# Substitutions in a minibinder against the UPF0235 protein KKH43_03895

The starting design is a helical minibinder of 70 residues that lies against strands and adjoining loops of its target, the UPF0235 protein KKH43_03895 from Bacteria candidate phyla. All structures and binding effects described here are computed rather than measured.

Target sequence: MSKDTSALIISVTVIPRAKKQEVIPLSETQYKVKVHDAPEKGKANKEVVRLLADYFKVNKRNVRIVKGETGRSKIVEVHQ

Starting design: SIARLRRRLRRYKPEFVEILRRYGSRRQALVYIHFRLNQLIEQEGEELTDAEFEAITQEILAEVVAAAAQ

Here is the predicted structure of the unmutated complex.
Amino acid sequence: MSKDTSALIISVTVIPRAKKQEVIPLSETQYKVKVHDAPEKGKANKEVVRLLADYFKVNKRNVRIVKGETGRSKIVEVHQ
Amino acid sequence: SIARLRRRLRRYKPEFVEILRRYGSRRQALVYIHFRLNQLIEQEGEELTDAEFEAITQEILAEVVAAAAQ
Repeated sequence: MSKDTSALIISVTVIPRAKKQEVIPLSETQYKVKVHDAPEKGKANKEVVRLLADYFKVNKRNVRIVKGETGRSKIVEVHQ
Repeated sequence: SIARLRRRLRRYKPEFVEILRRYGSRRQALVYIHFRLNQLIEQEGEELTDAEFEAITQEILAEVVAAAAQ
């Protein structure tokens, strides 16, 4: 009877060049992620994955950017 | 300008309302709508502060949610 709901899907807005790196939940589905890095290819994304993994207490391999890899707006899948 | 951006974003509201009404998962619809709004703002609003970006996103999202409930 129970559904498998281990995958969490969220919308993420990345704030680059931040003084402090942090994950800010805005709602059940919306998160803001502040990173030190400039919005250069790949570097900001690696930090976004790391920060979200730490926030949700999961391994980095369980955090995946599924849309918006090249932009500030992203859809992220988190397996808990 | 912000006024022009709001007008452009509101043109997408009927599409977003339909998505929110038709999806079996309200949660997944909201994730997609929020993502699309932010993409549209990023494409248009190179002059916005982060606070303005967030405020406009939340304003339009609230309008979509309210319209879908009617």

Helix 2 of the binder supplies most of the interface. Its Val31 sits among target Ile9, Ile10, Ser11, Thr29 and Ile75, and one turn later its Phe35 lies against target Lys67, Gly68, Ser73, Lys74 and Ile75. Around this hydrophobic pair, binder Arg27, His34 and Asn38 form hydrogen bonds, while Glu42 meets target Arg72. Helix 3 adds contacts through Asp50, Glu54 and Gln58. Each variant is compared with its parent, the best design up to that point, and all substitutions are in the binder.

## 1. V31A and E42K

Together, V31A and E42K make predicted binding much weaker. The variant cannot be placed reliably on the target, so only the old contacts offer clues. Alanine would fill less of the space between target Ile9 and Ile75, and lysine would bring a positive charge toward target Arg72. Either could contribute, and neither is kept.

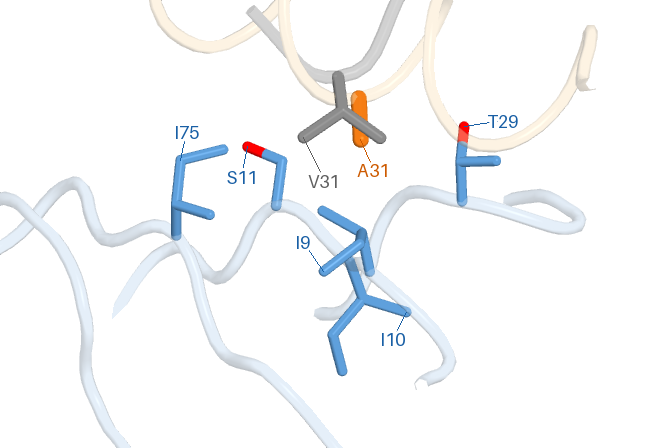
V31A beside target Ile9, Ser11, Thr29 and Ile75, with the old side chain in gray, the new one in orange and target residues in blue. Throughout, dashed lines are the polar contacts of just the one model drawn; the text follows the consensus of the predictions, so the two can differ.

## 2. R27Y, F35E and N38L

The predicted effect of R27Y, F35E and N38L is strongly negative, again with no dependable binding geometry. In the parent, Arg27 hydrogen-bonds to the backbone of target Ile9 and Glu28, Phe35 covers a broad patch, and Asn38 hydrogen-bonds to target Thr13. All three sites change chemistry at once, so the loss cannot be assigned to one. The starting design remains the parent.

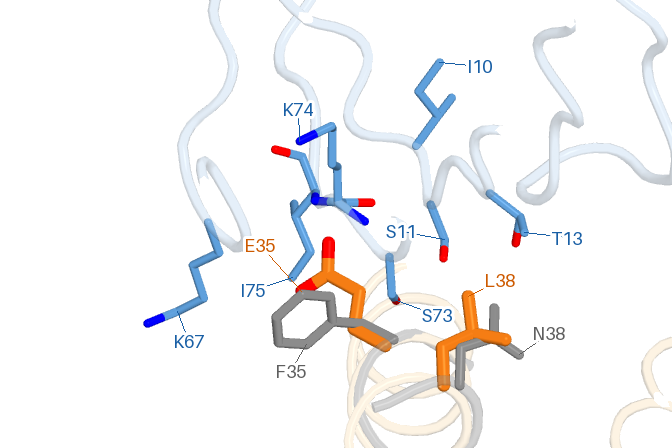
F35E and N38L, with the variant laid onto the parent's pose, near target Ser11, Thr13, Lys67 and Ile75.

## 3. Q28L and R36Y

With Q28L and R36Y, predicted binding is much stronger. Leu28 rests against target Ile9, which glutamine only grazed, and Tyr36 lies against target Lys67, whereas arginine had no lasting partner. Elsewhere, binder Tyr32 gains contact with target Ile75, His34 moves its hydrogen bond from target Ser11 to Gln30, and binder Asp50 leaves target Ile15.

Leucine suits a hydrophobic neighbor, and tyrosine can lie along a lysine chain without repelling its charge. Both plausibly extend the packing of helix 2, although their shares are unresolved. This variant becomes the parent.

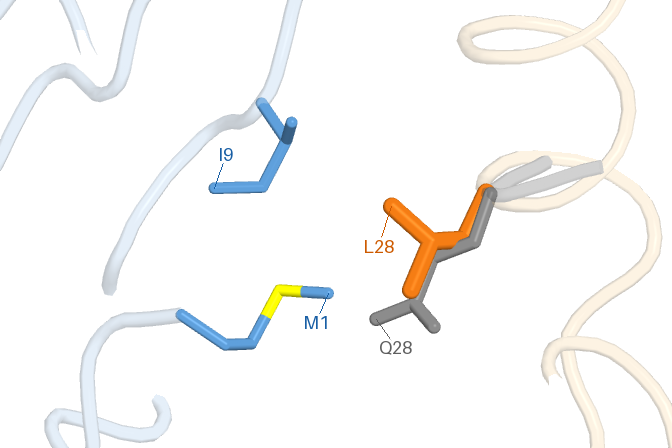
Q28L with target Met1 and Ile9.

## 4. R27I, L28K and L30E

Combining R27I, L28K and L30E weakens predicted binding. Ile27 cannot reproduce arginine's hydrogen bonds to the target backbone and only brushes target Thr29. Lys28 still contacts target Ile9, but Glu30 loses a marginal contact with target Thr29, and binder Glu42 no longer rests on target Arg72. The missing hydrogen bonds are a plausible cause, though not an isolated one. The parent is retained.

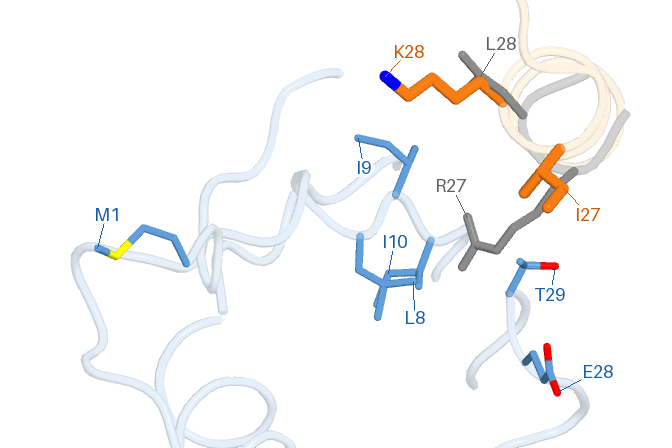
R27I and L28K near target Ile9, Glu28 and Thr29.

## 5. E46L

E46L leaves predicted binding essentially unchanged. Position 46 lies in a binder loop, where neither glutamate nor leucine keeps contact with the target. The added hydrophobic surface apparently has nothing to be buried against, and the substitution is not carried forward.

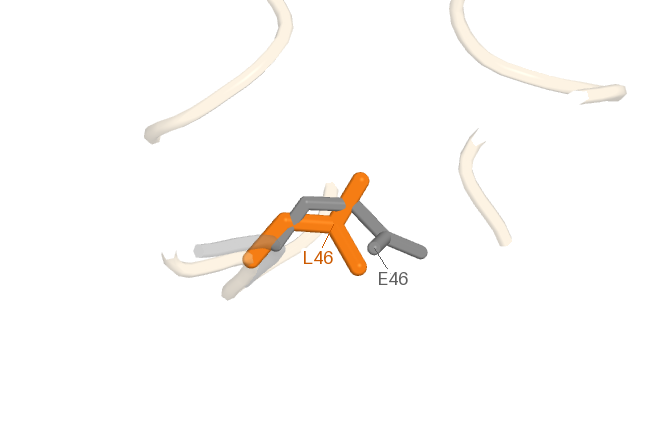
E46L, with no target residue close enough to be drawn.

## 6. F35E

On its own, F35E has a large negative predicted effect and is discarded. No reliable complex emerges. The parent's ring lies across target Gly68 and Ile75 and beside two target lysines, Lys67 and Lys74. Those lysines might seem to invite an acid, but the result suggests that this patch rewards broad nonpolar contact, and a carboxylate is costly to remove from water.

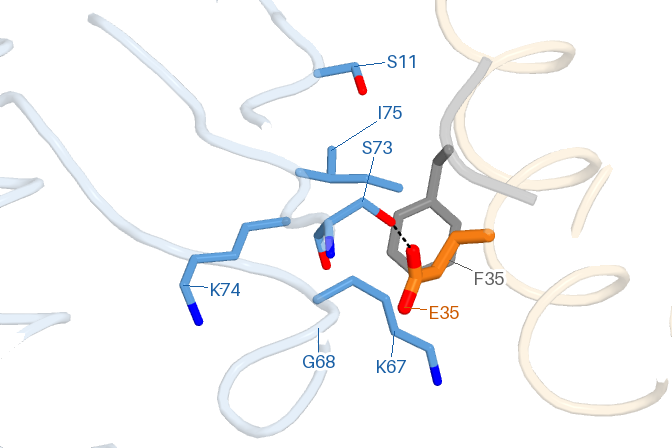
F35E with target Lys67, Gly68, Ser73, Lys74 and Ile75.

## 7. Y32F

The predicted effect of Y32F is neutral. Phenylalanine contacts target Ile75 as tyrosine does, which suggests that the ring provides the interaction and the hydroxyl adds little. The parent keeps Tyr32.

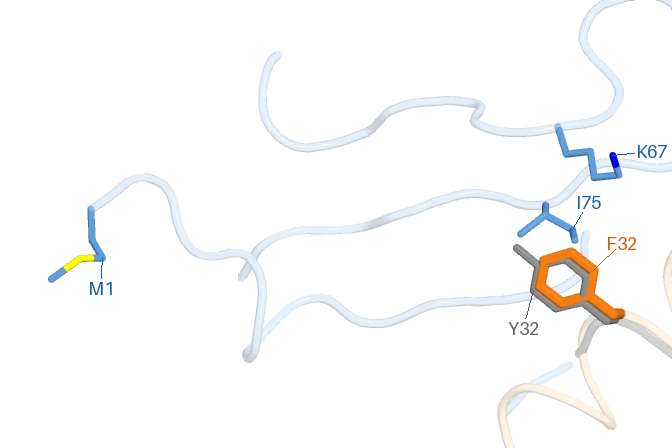
Y32F near target Met1, Lys67 and Ile75.

## 8. I19V, H34Q and T49S

Predicted binding is stronger with I19V, H34Q and T49S. Position 19 in helix 1 and position 49 in a loop make no sustained target contact before or after. At position 34, histidine's packing and hydrogen bond with target Gln30 give way to a hydrogen bond from glutamine to target Thr29. Binder Tyr32 also gains contact with target Lys67.

The flexible amide may suit this polar edge better, but indirect effects of the other substitutions cannot be excluded. All three pass into the new parent.

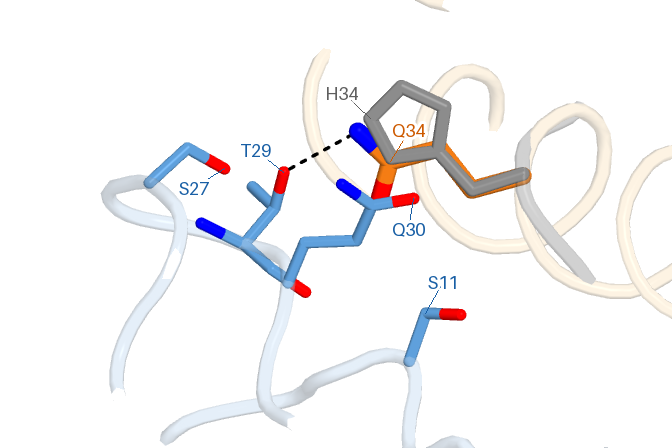
H34Q with target Ser11, Ser27, Thr29 and Gln30.

## 9. V31I

V31I gives weaker predicted binding. Isoleucine touches the same target residues as valine, including Ile9, Thr29 and Ile75, so the contacts alone do not explain the loss. One inference is that valine already fills the site and an extra carbon strains the fit. Val31 stays.

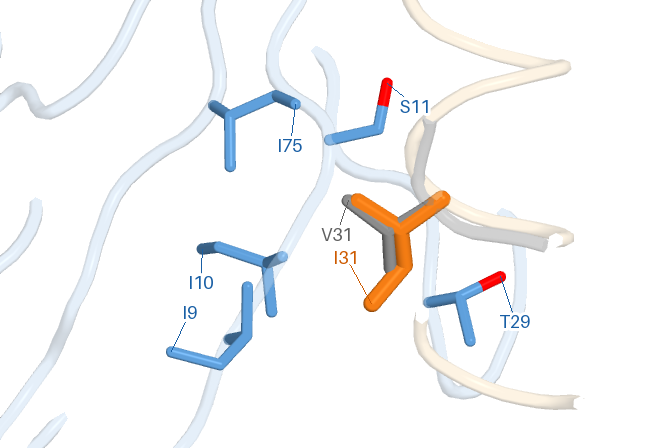
V31I among target Ile9, Ile10, Ser11, Thr29 and Ile75.

## 10. F35K

After F35K, predicted binding is much weaker. Lysine keeps contact with target Ser73, Lys74 and Ile75, but loses Lys67, Gly68 and the backbone hydrogen bond to Ser73. A new salt bridge from binder Glu15 to target Lys67 and a backbone hydrogen bond between binder Gln39 and target Ser73 do not compensate. A narrow, charged chain probably covers this surface poorly, and the parent stands.

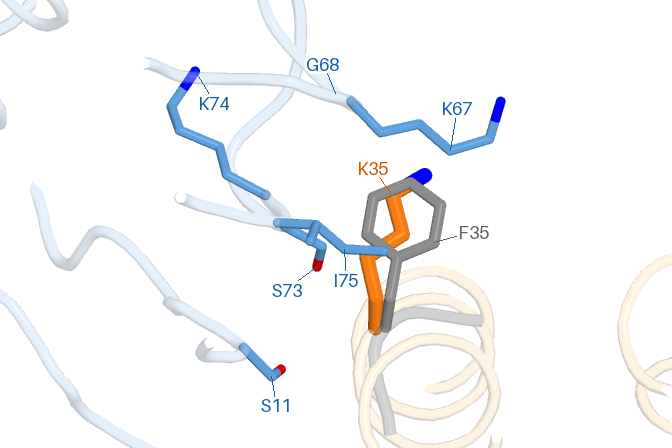
F35K beside target Lys67, Gly68, Ser73, Lys74 and Ile75.

## 11. E42K

E42K alone has a negative predicted effect. The parent's Glu42 lies against target Arg72 and forms a salt bridge with it, whereas lysine puts a like charge nearby. Exchanging attraction for repulsion is the likely explanation, and glutamate is retained.

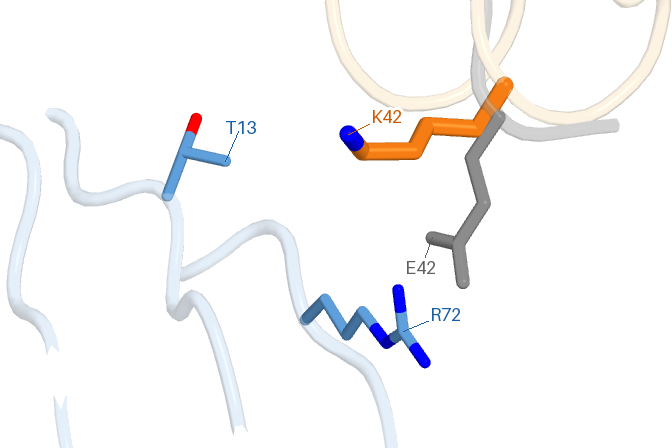
E42K with target Thr13 and Arg72.

## 12. L30N and V31L

The pair L30N and V31L greatly weakens predicted binding, leaving the binder without a trustworthy placement. In the parent, Leu30 only skims target Thr29, while Val31 is central to the interface. Leucine is larger than valine and branches farther from the backbone, so it may fit badly. Asparagine also favors a helix less than leucine does. The two effects cannot be separated, and both substitutions are dropped.

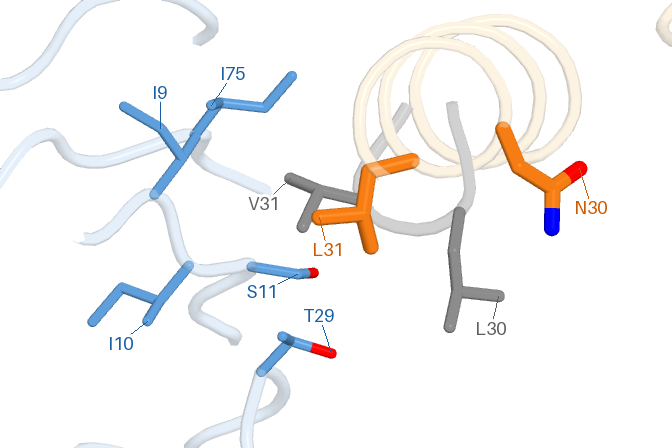
V31L and L30N near target Ile9, Ser11, Thr29 and Ile75.

## 13. E15S, L30N and V31I

For E15S, L30N and V31I, the predicted effect is strongly negative. Ser15 in helix 1 loses a faint contact with target Lys67, Asn30 still skims target Thr29, and Ile31 keeps valine's neighbors. These small changes do not account for the size of the loss. Because V31I alone costs less in the same parent, E15S, L30N or both appear to add harm, perhaps through the binder's own structure. None is kept.

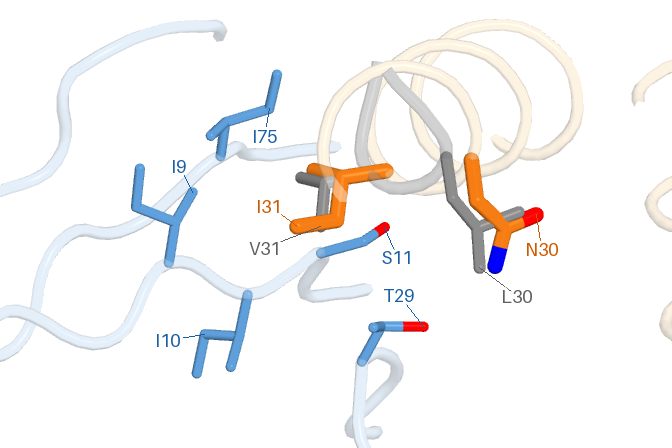
V31I and L30N near target Ile9, Ser11, Thr29 and Ile75.

## 14. F35Y

Predicted binding is about the same with F35Y. Tyrosine preserves the contacts with target Lys67, Gly68, Ser73, Lys74 and Ile75, along with the backbone hydrogen bond to Ser73. This supports the idea that the aromatic ring is the important feature. The hydroxyl brings no evident gain, so Phe35 remains.

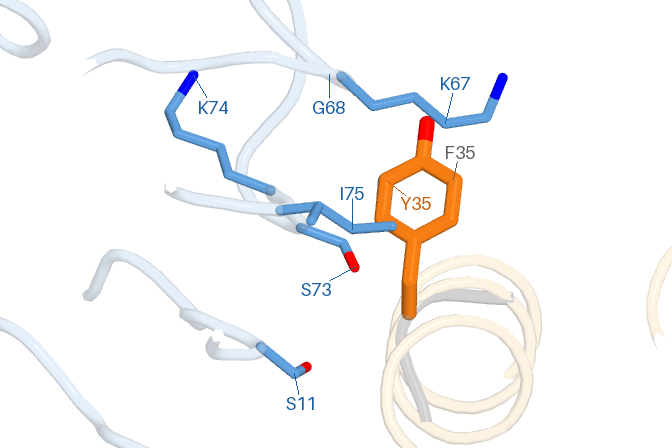
F35Y with target Lys67, Gly68, Ser73, Lys74 and Ile75.

## 15. N38H

N38H makes predicted binding weaker. Histidine keeps the hydrogen bond to target Thr13 and adds one to target Gln30, so the contacts do not explain the outcome. The bulkier ring may carry a cost in fit or desolvation that outweighs the extra bond. The parent keeps Asn38.

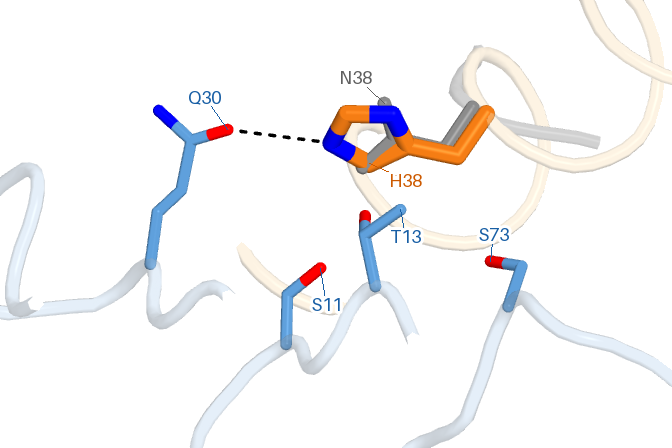
N38H near target Ser11, Thr13, Gln30 and Ser73.

## 16. F35G

The variant carrying F35G has much weaker predicted binding and is set aside. Its position on the target is uncertain. Glycine removes the ring that spans target Lys67 to Ile75 and may also loosen helix 2. Since acidic, basic and absent side chains all fare poorly here while tyrosine is tolerated, loss of aromatic packing is the simplest shared explanation.

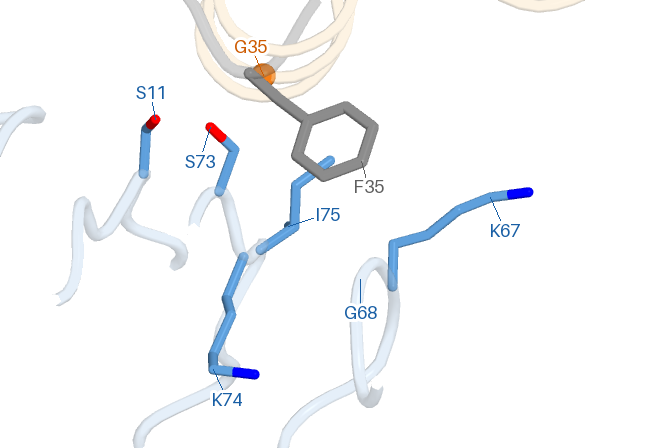
F35G beside target Lys67, Gly68, Ser73, Lys74 and Ile75.

## 17. E54L

E54L has a positive predicted effect. Although Glu54 in helix 3 forms a salt bridge with target Lys32 in the starting design, it has no persistent target contact in the current parent. Leucine lightly touches target Leu26 and Ser27. Meanwhile, binder Gln34 settles against target Thr29, Asn38 gains a hydrogen bond to target Gln30, and Asp50 meets target Leu26, while binder Tyr36 draws away from target Lys67.

Leucine's own contacts are slight, so the benefit may come from a small adjustment in how the binder sits against this target loop. The variant becomes the parent.

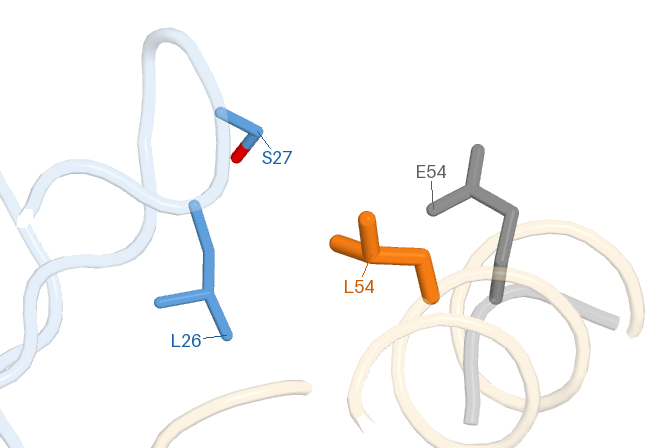
E54L with target Leu26 and Ser27.

## 18. L30F, Y36W and E42N

Introducing L30F, Y36W and E42N makes predicted binding much weaker. Phe30 remains marginal at target Thr29 and Trp36 lies against target Lys67, but Asn42 loses the salt bridge to target Arg72 and hardly reaches it. The contacts that binder Gln34, Asn38 and Asp50 gained with E54L disappear. New ones, from binder Glu15, Gln34 and Gln39 to target Lys67, Gln30 and Ser73 respectively, do not make up the difference.

A cost for losing the acid would agree with E42K, although the larger rings may also shift the helix. The parent is retained.

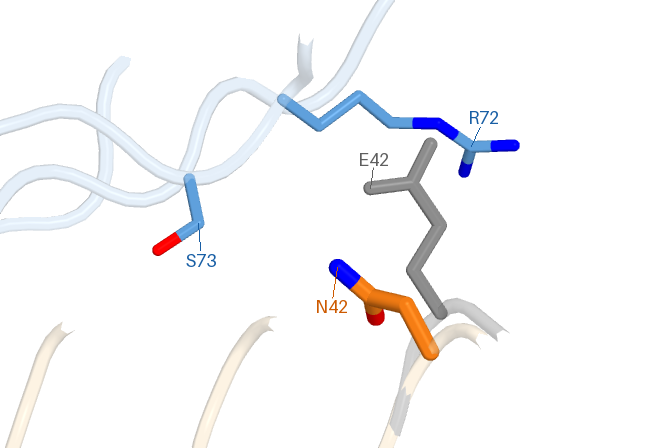
E42N with target Arg72 and Ser73.

## The resulting design

The best design is variant 17, which carries I19V, Q28L, H34Q, R36Y, T49S and E54L. Its predicted binding is much stronger than that of the starting design, and its interface is modelled with confidence.

Final design: SIARLRRRLRRYKPEFVEVLRRYGSRRLALVYIQFYLNQLIEQEGEELSDAEFLAITQEILAEVVAAAAQ

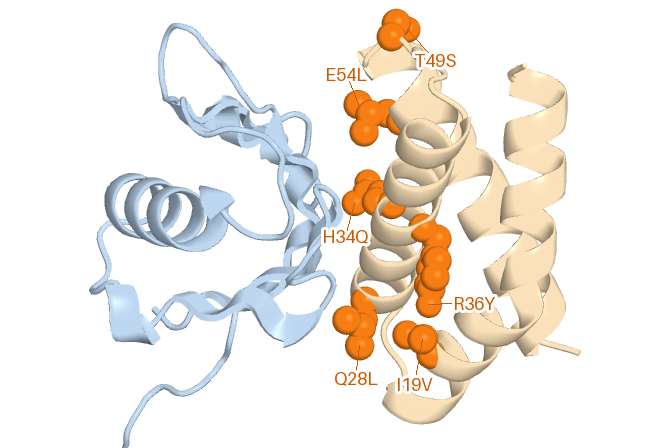
The whole final complex, with the target in pale blue, the binder in pale orange and side chains that differ from the start as orange spheres.

## What the target favors

The predictions favor a helix with two hydrophobic anchors against the target strands. Binder position 31 prefers compact valine between target Ile9, Thr29 and Ile75, where even isoleucine weakens predicted binding. Position 35 needs an aromatic ring, phenylalanine or tyrosine, across target Lys67, Gly68 and Ser73 to Ile75. Either ring also serves at position 32, beside target Ile75.

Around the anchors, the favored polar residues are glutamate at 42, opposite target Arg72, and asparagine at 38, bonded to target Thr13 and Gln30. Binder Arg27 against the target backbone, Gln34 against target Thr29, and the pair Leu28 and Tyr36 are supported only by combined substitutions. On helix 3, leucine is preferred to an unpaired glutamate at 54, while Asp50 forms a salt bridge with target Lys32 and Phe53 rests on target Gln30.

The predictions argue against enlarging position 31, replacing the ring at 35 with a charged residue or glycine, and placing a positive charge beside target Arg72. They also show no gain from leucine at loop position 46, away from the target, and caution that an added hydrogen bond or salt bridge need not strengthen predicted binding.